# Reshaping a helical minibinder against a phosphate transport regulator

The target was a phosphate transport regulator, possibly one domain of the full protein. Its site was a largely helical surface, with an acidic stretch lying between two hydrophobic patches.

Target sequence: MASNRDFNYFKAFVELSGYSLKAAEILNNNLHNFNVNTIEEKVKEMHNVEHTADLEKHKVMNRLVKEFLPPIEREDIISITENIDDVIDSIEDVLIGIEIYNVQAIRPEIIKFTELIMNCCKSMNSALVEFEHFKKSKTLHDAIVEVNRLEEEGDALYINGVRNLYKTSKDPIELMVWTEIYRLLEKCCDSCEEVANNIENIVMKNS

The 79-residue starting binder lay across this surface with two helices.

Starting binder: SSESARRRLDKIDKEIERYAVQILFLSKRLERNKGNSDLPGRIARVIPANLYFIFRRIKRRRRHDSNAALLALSRRRRR

Structure prediction before any mutation:
Amino acid sequence: MASNRDFNYFKAFVELSGYSLKAAEILNNNLHNFNVNTIEEKVKEMHNVEHTADLEKHKVMNRLVKEFLPPIEREDIISITENIDDVIDSIEDVLIGIEIYNVQAIRPEIIKFTELIMNCCKSMNSALVEFEHFKKSKTLHDAIVEVNRLEEEGDALYINGVRNLYKTSKDPIELMVWTEIYRLLEKCCDSCEEVANNIENIVMKNS
Amino acid sequence: SSESARRRLDKIDKEIERYAVQILFLSKRLERNKGNSDLPGRIARVIPANLYFIFRRIKRRRRHDSNAALLALSRRRRR
């Protein structure tokens, strides 16, 4: 009665997904206002978000080792936590790639891609908000479906981006670098879908 | 599940191999294109970038291995 030591894993998932939203916003802002001279500074800003999220992830993992009665299976808590961390890592990878491949100008179609990534993170966050009460939630399934739909848009943006790249460039280095950047962008959406699909599987196991 | 975990590790390993294959391809092109173009300089920037992404993938793979050990330890304590 004196100690309030209950740890809420579902609220921790929501907090972690908030860092993915912040990462996606940093990415989108940097590509809308791209400046080659400040990209190193922006990569450092992105890394600080990833580092803070990593610390929160470790708190979840350390608590789980000591947990006697987890609300869902330990494997599922670990899996969801790592899936959310993978989203953040994948978003950071995009900005890192733009810096270390020495990209000098942004291809215009990636602006839509970063907006899509923000929307994937928002829908993933909405699913995680409903996840705690999944047995009674009326909107969890709709949020999962929305993440899947947005990932399909990401696949289409990837295909169209690479198609246009090959129509407009004969430079093998440009083709290799930009195909990789498009892969990194698509991975962000795919990673959000992995979270959503994992939630759906956990719900099915516990229904 | 262990199948889902194995699939994630397989994806990471395929990404590492892709970056490594690109490094090998670029290294051969660098050997053949010594001389008077800017292509060797541009190749020289891509190789370190691919090495850095390999490092990031190895780090991610190690996190997944550590989580498997964490799970095993947690299960023993909860017999």
């Amino acid at each position: 009665m004196a100690s309030n030591r209950d740890f809420n894993y579902f609220k921790a998932f929501v907090e972690l997904s908030g860092y993915s939203l912040k990462a996606a916003e940093i990415l989108n802002n940097n590509l809308h206002n791209f400046n080659v001279n400040t990209i190193e500074e922006k990569v450092k800003e992105m890394h600080n978000v990833e580092h803070t999220a990593d610390l929160e992830k470790h708190k979840v993992m350390n608590r789980l080792v000591k947990e006697f009665l987890p609300p869902i299976e330990r494997e599922d808590i670990i899996s969801i936590t790592e899936n959310i961390d993978d989203v953040i890592d994948s978003i950071e990878d995009v900005l890192i790639g733009i810096e270390i491949y020495n990209v000098q100008a942004i291809r215009p179609e990636i602006i839509k891609f970063t907006e899509l990534i923000m929307n994937c993170c928002k829908s993933m966050n909405s699913a995680l908000v409903e996840f705690e009460h999944f047995k009674k939630s009326k909107t969890l399934h709709d949020a999962i479906v929305e993440v899947n739909r947005l990932e399909e848009e990401g696949d289409a943006l990837y295909i169209n981006g690479v198609r246009n790249l090959y129509k407009t460039s004969k430079d093998p280095i440009e083709l290799m670098v930009w195909t990789e950047i498009y892969r990194l962008l698509e991975k962000c959406c795919d990673s959000c879908e992995e979270v959503a699909n994992n939630i759906e599987n956990i719900v099915m196991k516990n229904s | 599940s262990s199948e889902s975990a194995r699939r994630r590790l397989d994806k990471i390993d395929k990404e590492i191999e892709r970056y490594a294959v690109q490094i090998l391809f670029l290294s051969k092109r660098l050997e053949r294109n010594k001389g008077n173009s800017d292509l060797p300089g541009r190749i020289a920037r891509v190789i370190p970038a691919n090495l850095y992404f390999i490092f990031r993938r190895i780090k991610r793979r190690r996190r997944h291995d550590s989580n498997a050990a964490l799970l095993a330890l947690s299960r023993r304590r909860r017999r």

All structures and outcomes here were computed, and no affinity was measured. Each candidate was built on the best design so far, the current lead, and compared with it. Mutations were always in the binder, and the contact partners named for them belong to the target.

## 1. Positions 8, 52 and 53

With glutamate in place of Arg8, histidine in place of Tyr52 and methionine in place of Phe53, the model expected binding to fall sharply. No reliable complex emerged, so the new contacts were unknown. Both original aromatic rings had rested on the target's Ile96 and Ile100, while Arg8 had grazed Asp86. Lost packing or charge repulsion may have contributed.

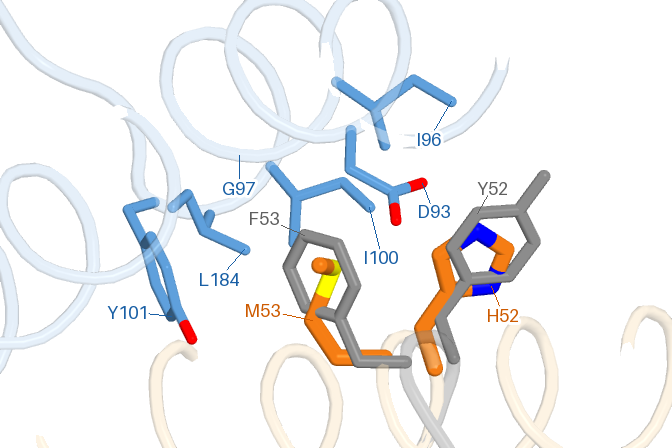
Binder mutations Phe53Met and Tyr52His near Ile96, Ile100 and Tyr101, with old side chains gray, new ones orange and target residues blue. Only one of the repeated predictions is pictured each time, with dashes for its possible hydrogen bonds; the text counts only contacts that most of the models share.

## 2. Positions 45, 57 and 67

Phenylalanine in place of Arg45, lysine in place of Arg57 and glutamate in place of Asn67 made a large step backward in predicted binding. The first two preserved contacts with the target's Asn102 and Asp93, respectively. Glu67 paired with Lys57 on the target but put a negative charge beside Glu82, formerly a hydrogen-bond partner. That repulsion was a plausible cost, as was a lost salt bridge from binder Glu15 to Lys187.

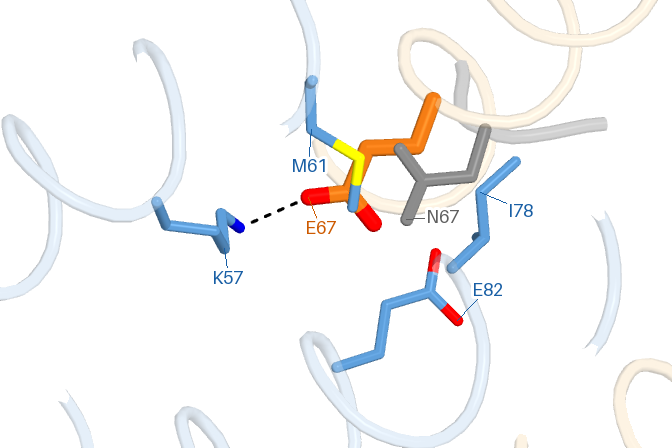
Asn67Glu with the target's Lys57, Met61, Ile78 and Glu82.

## 3. Positions 8 and 53

With tyrosine in place of Arg8 and methionine in place of Phe53, predicted affinity fell steeply. Tyr8 found no stable partner. Met53 kept the target's Asp93, Ile100 and Leu184 but lost Ile96, Gly97 and Tyr101. Either mutation, or both, could have been responsible.

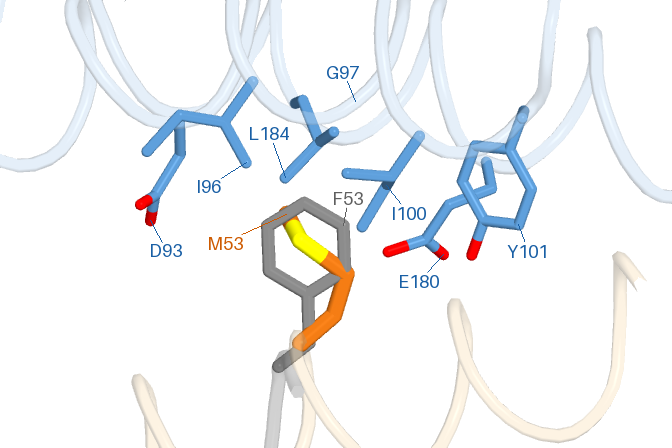
Phe53Met with the target's Asp93, Ile96, Ile100, Tyr101 and Leu184.

## 4. Positions 40 and 70

Serine in place of Pro40 and isoleucine in place of Leu70 gave a predicted affinity gain. Position 40 had no lasting contact before or after, though removing proline may have steadied the second helix. Ile70 kept the target's Met61 and released Val65, while binder Ser74 and Arg77 gained packing against Leu64 and Lys66, respectively. This end of the helix may have settled more snugly. Both mutations entered the current lead.

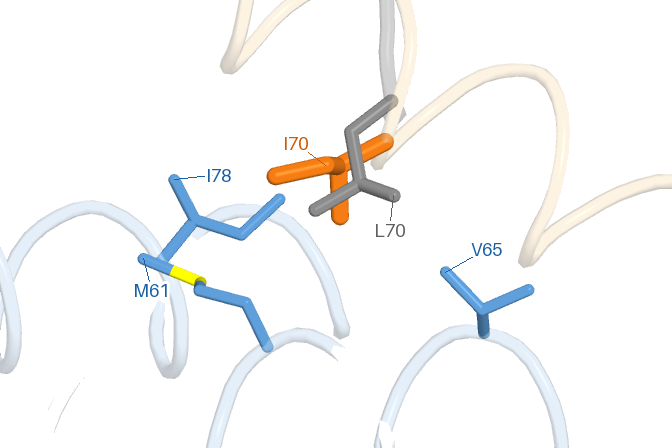
Leu70Ile with the target's Met61, Val65 and Ile78.

## 5. Positions 45, 52 and 77

For leucine in place of Arg45, tryptophan in place of Tyr52 and lysine in place of Arg77, the model expected binding to hold. Leu45 still met the target's Asn102, and Trp52 kept Ile100 but not Ile96. Lys77 gave up arginine's contacts with Lys66 and the Val65 backbone, suggesting these were dispensable here. The current lead stayed.

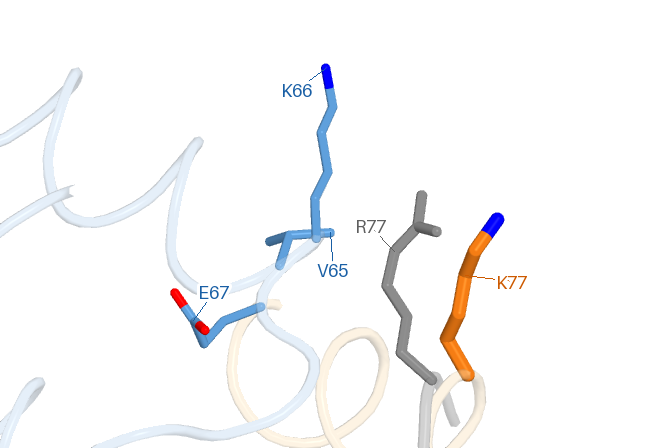
Arg77Lys with the target's Val65, Lys66 and Glu67.

## 6. Positions 11, 25 and 56

Arginine in place of Lys11, with tryptophan in place of both Phe25 and Arg56, was a step backward in modelled binding. Arg11 exchanged salt bridges to the target's Asp190 and Glu194 for a position near positive Lys187. Trp56 lost the bridges to Glu92 and Asp93 and the packing on Ile96. Trp25 spread from Met176 onto Pro172 and Ile173, apparently too little compensation.

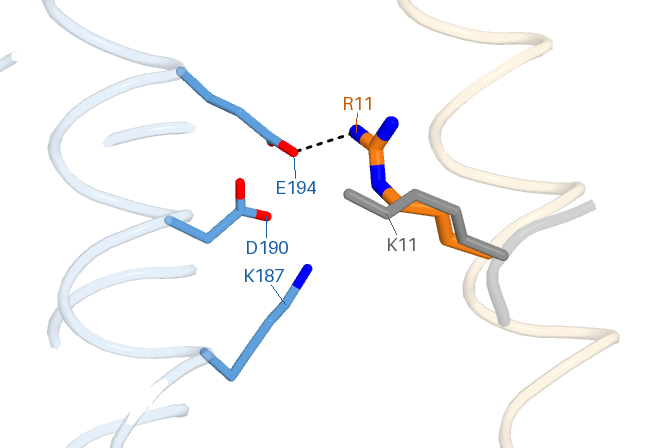
Lys11Arg with the target's Lys187, Asp190 and Glu194.

## 7. Positions 18 and 63

With histidine in place of Arg18 and glutamate in place of Arg63, predicted affinity stayed level. His18 hydrogen-bonded to the target's Glu180 and Arg183, replacing both an attraction and a repulsion. Glu63 abandoned bridges to Glu82, Asp85, Asp86 and Asp89 and sat near like charges, but paired with Lys57. That pairing, and a new bridge from binder Arg8 to Glu82, may have offset the losses. Neither mutation was kept.

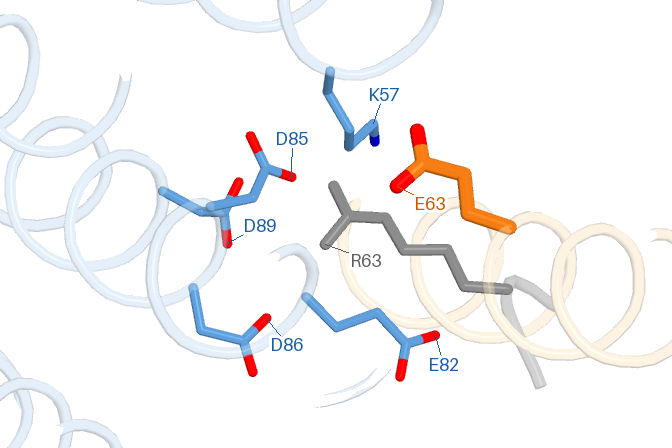
Arg63Glu with the target's Lys57, Glu82, Asp85, Asp86 and Asp89.

## 8. Positions 19 and 49

Valine in place of both Tyr19 and Ala49 brought a large predicted affinity loss. The complex could not be placed with confidence. Valine could not have reproduced Tyr19's hydrogen bond to the target's Glu180, and its branched side chain may have crowded Ile100 and Tyr101 where alanine had fitted.

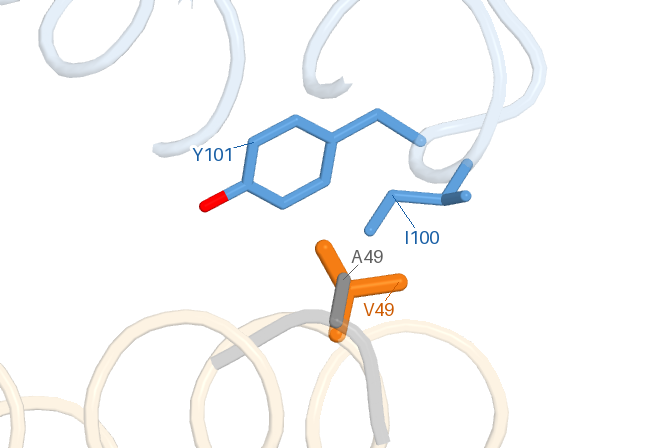
Ala49Val with the target's Ile100 and Tyr101.

## 9. Positions 4, 70 and 74

For lysine in place of Ser4 and leucine in place of both Ile70 and Ser74, the model expected little change in binding. Lys4 just reached the target's Asn198 and Asn201, and position 70 shifted from Met61 to Ile78. Leu74 kept serine's packing on Leu64 and Arg74 without its hydrogen bonds, so nonpolar contact may have sufficed. The current lead stood.

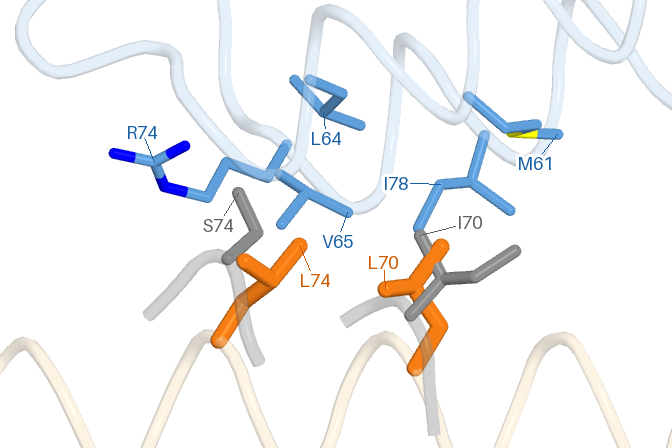
Ser74Leu and Ile70Leu with the target's Met61, Leu64, Val65, Arg74 and Ile78.

## 10. Positions 4, 53 and 78

Lysine in place of Ser4, methionine in place of Phe53 and glutamate in place of Arg78 improved predicted binding. Lys4 hydrogen-bonded to the target's Asn198, where serine had lacked a partner. Glu78 turned repulsion from Arg74 into a salt bridge, and binder Arg8 gained a bridge to Glu82. Met53 narrowed its packing to Ile96 and Ile100.

Methionine had also appeared in two much poorer candidates, both lacking Arg8, so those losses could not be blamed on it alone. Better charge matching was a plausible source of this gain, but no mutation was isolated. All three entered the current lead.

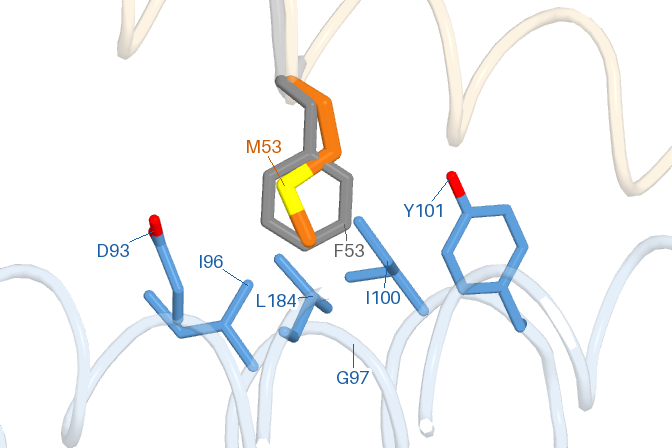
Phe53Met with the target's Asp93, Ile96, Gly97, Ile100, Tyr101 and Leu184.

## 11. Positions 18, 64 and 74

With histidine in place of Arg18, alanine in place of His64 and leucine in place of Ser74, computed affinity remained level. His18 again bonded to the target's Glu180 and Arg183, and Ala64 only brushed Glu82. Leu74 traded serine's hydrogen bonds for packing on Val65 and Arg74, again at no evident net cost. None was retained.

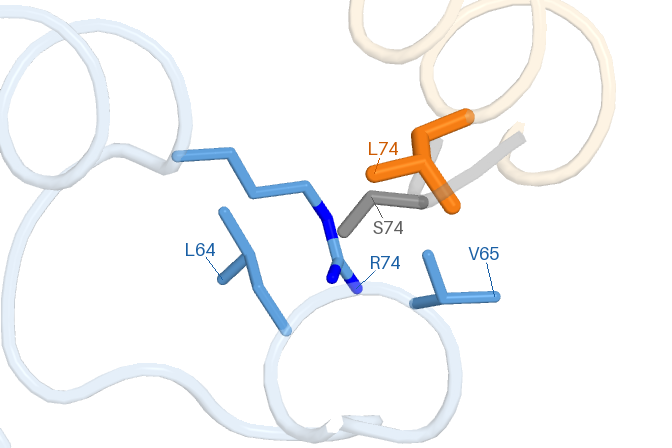
Ser74Leu with the target's Leu64, Val65 and Arg74.

## 12. Positions 8, 53 and 63

Serine in place of Arg8, tyrosine in place of Met53 and aspartate in place of Arg63 produced a predicted affinity loss. Tyr53 packed more widely, reaching the target's Tyr101 and Leu184, and added backbone hydrogen bonds. However, Ser8 lost the bridges to Glu82 and Asp86, while Asp63 paired with Lys57 but faced Glu82 and Asp85. Since an acid at 63 had been tolerated with Arg8 present, removing both arginines may have been the problem.

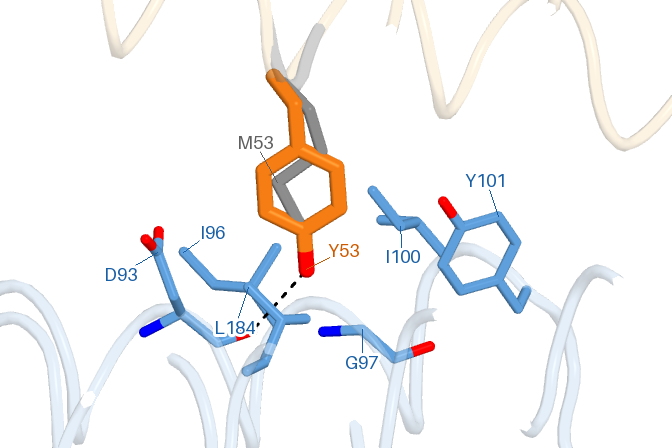
Met53Tyr with the target's Asp93, Ile96, Gly97, Ile100, Tyr101 and Leu184.

## 13. Positions 42, 71 and 78

For proline in place of Arg42, alanine in place of Leu71 and lysine in place of Glu78, the model expected binding to fall. Pro42 kept the target's Ile173 but lost the Asp171 bridge, and may have strained the helix. Ala71 scarcely reached Ile78, whereas leucine had covered it along with Arg74 and Glu75. Lys78 restored the repulsion from Arg74. Each was a credible contributor.

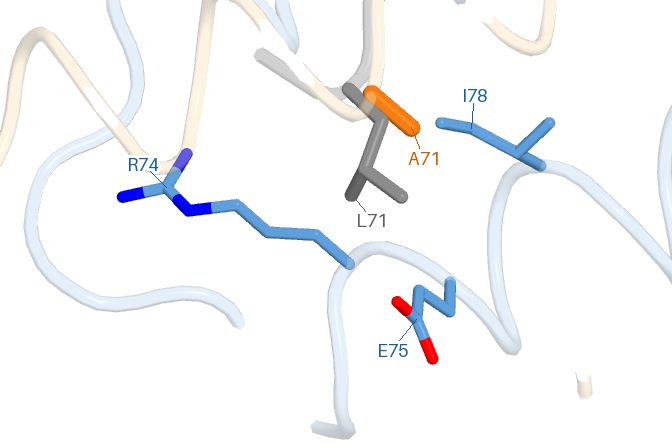
Leu71Ala with the target's Arg74, Glu75 and Ile78.

## 14. Positions 19, 29 and 46

Arginine in place of Tyr19, tyrosine in place of Arg29 and isoleucine in place of Val46 set predicted binding back. Arg19 replaced tyrosine's packing and hydrogen bond at the target's Glu180 with a salt bridge, and bonded to Tyr101. Ile46 extended from Tyr101 to Ile173 and Val177, while Tyr29 nearly lost Pro172. These mixed changes did not clearly explain the decline.

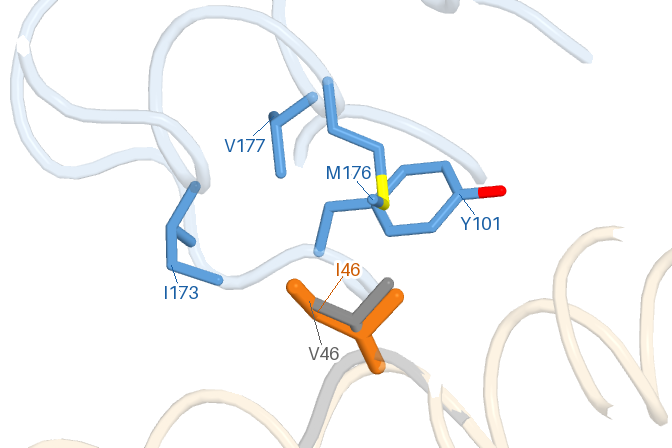
Val46Ile with the target's Tyr101, Ile173, Met176 and Val177.

## 15. Positions 7 and 18

With lysine in place of Arg7 and histidine in place of Arg18, predicted affinity was essentially unchanged. Neither residue at 7 engaged the target steadily. His18 once more replaced arginine's charge interactions with hydrogen bonds to Glu180 and Arg183, apparently an even exchange. The current lead remained.

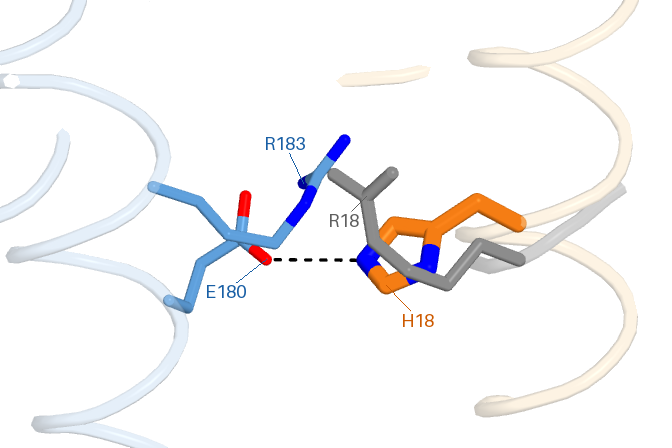
Arg18His with the target's Glu180 and Arg183.

## What the predictions favored

Candidate 10 was best overall, with a confidently modelled interface and much better predicted binding than the start. It carried Lys4, Ser40, Met53, Ile70 and Glu78.

Final binder: SSEKARRRLDKIDKEIERYAVQILFLSKRLERNKGNSDLSGRIARVIPANLYMIFRRIKRRRRHDSNAAILALSRRRER

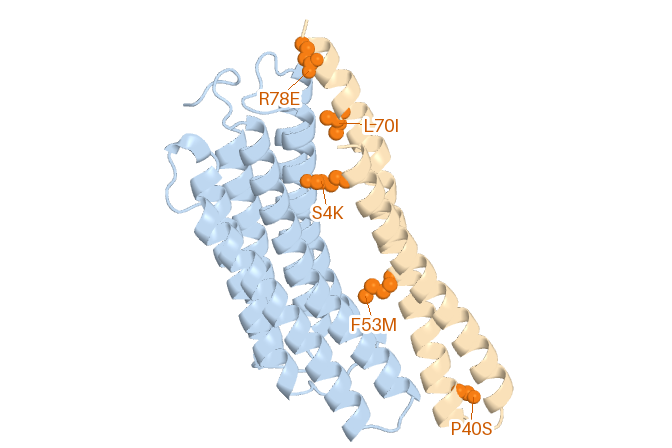
The final complex, with the target pale blue, the binder pale orange and side chains differing from the start as orange spheres.

The predictions favored positive side chains along the target's acidic surface: binder Arg8, Arg56, Arg57, Arg60 and Arg63 facing the stretch from Glu82 to Asp93, and Lys11 facing Glu194. Opposite the target's Arg74, the best design instead used an acid at 78.

Nonpolar packing flanked these charges. Binder Ala49, Tyr52 and Met53 covered the patch formed by Ile96, Ile100 and Tyr101, and Phe25 and Leu26 met Met176. Ile70 and Leu71 lay on the patch around Met61 and Ile78. Binder Tyr19 and Asn67 supplied hydrogen bonds to Glu180 and Glu82, respectively. Position 18 tolerated arginine or histidine, and 74 serine or leucine.

The predictions argued against replacing Arg8, Tyr19 or Arg56, enlarging Ala49, shrinking Leu71, or placing proline at 42 or an acid at 67. Because mutations always came in groups, these cautions remained inferences.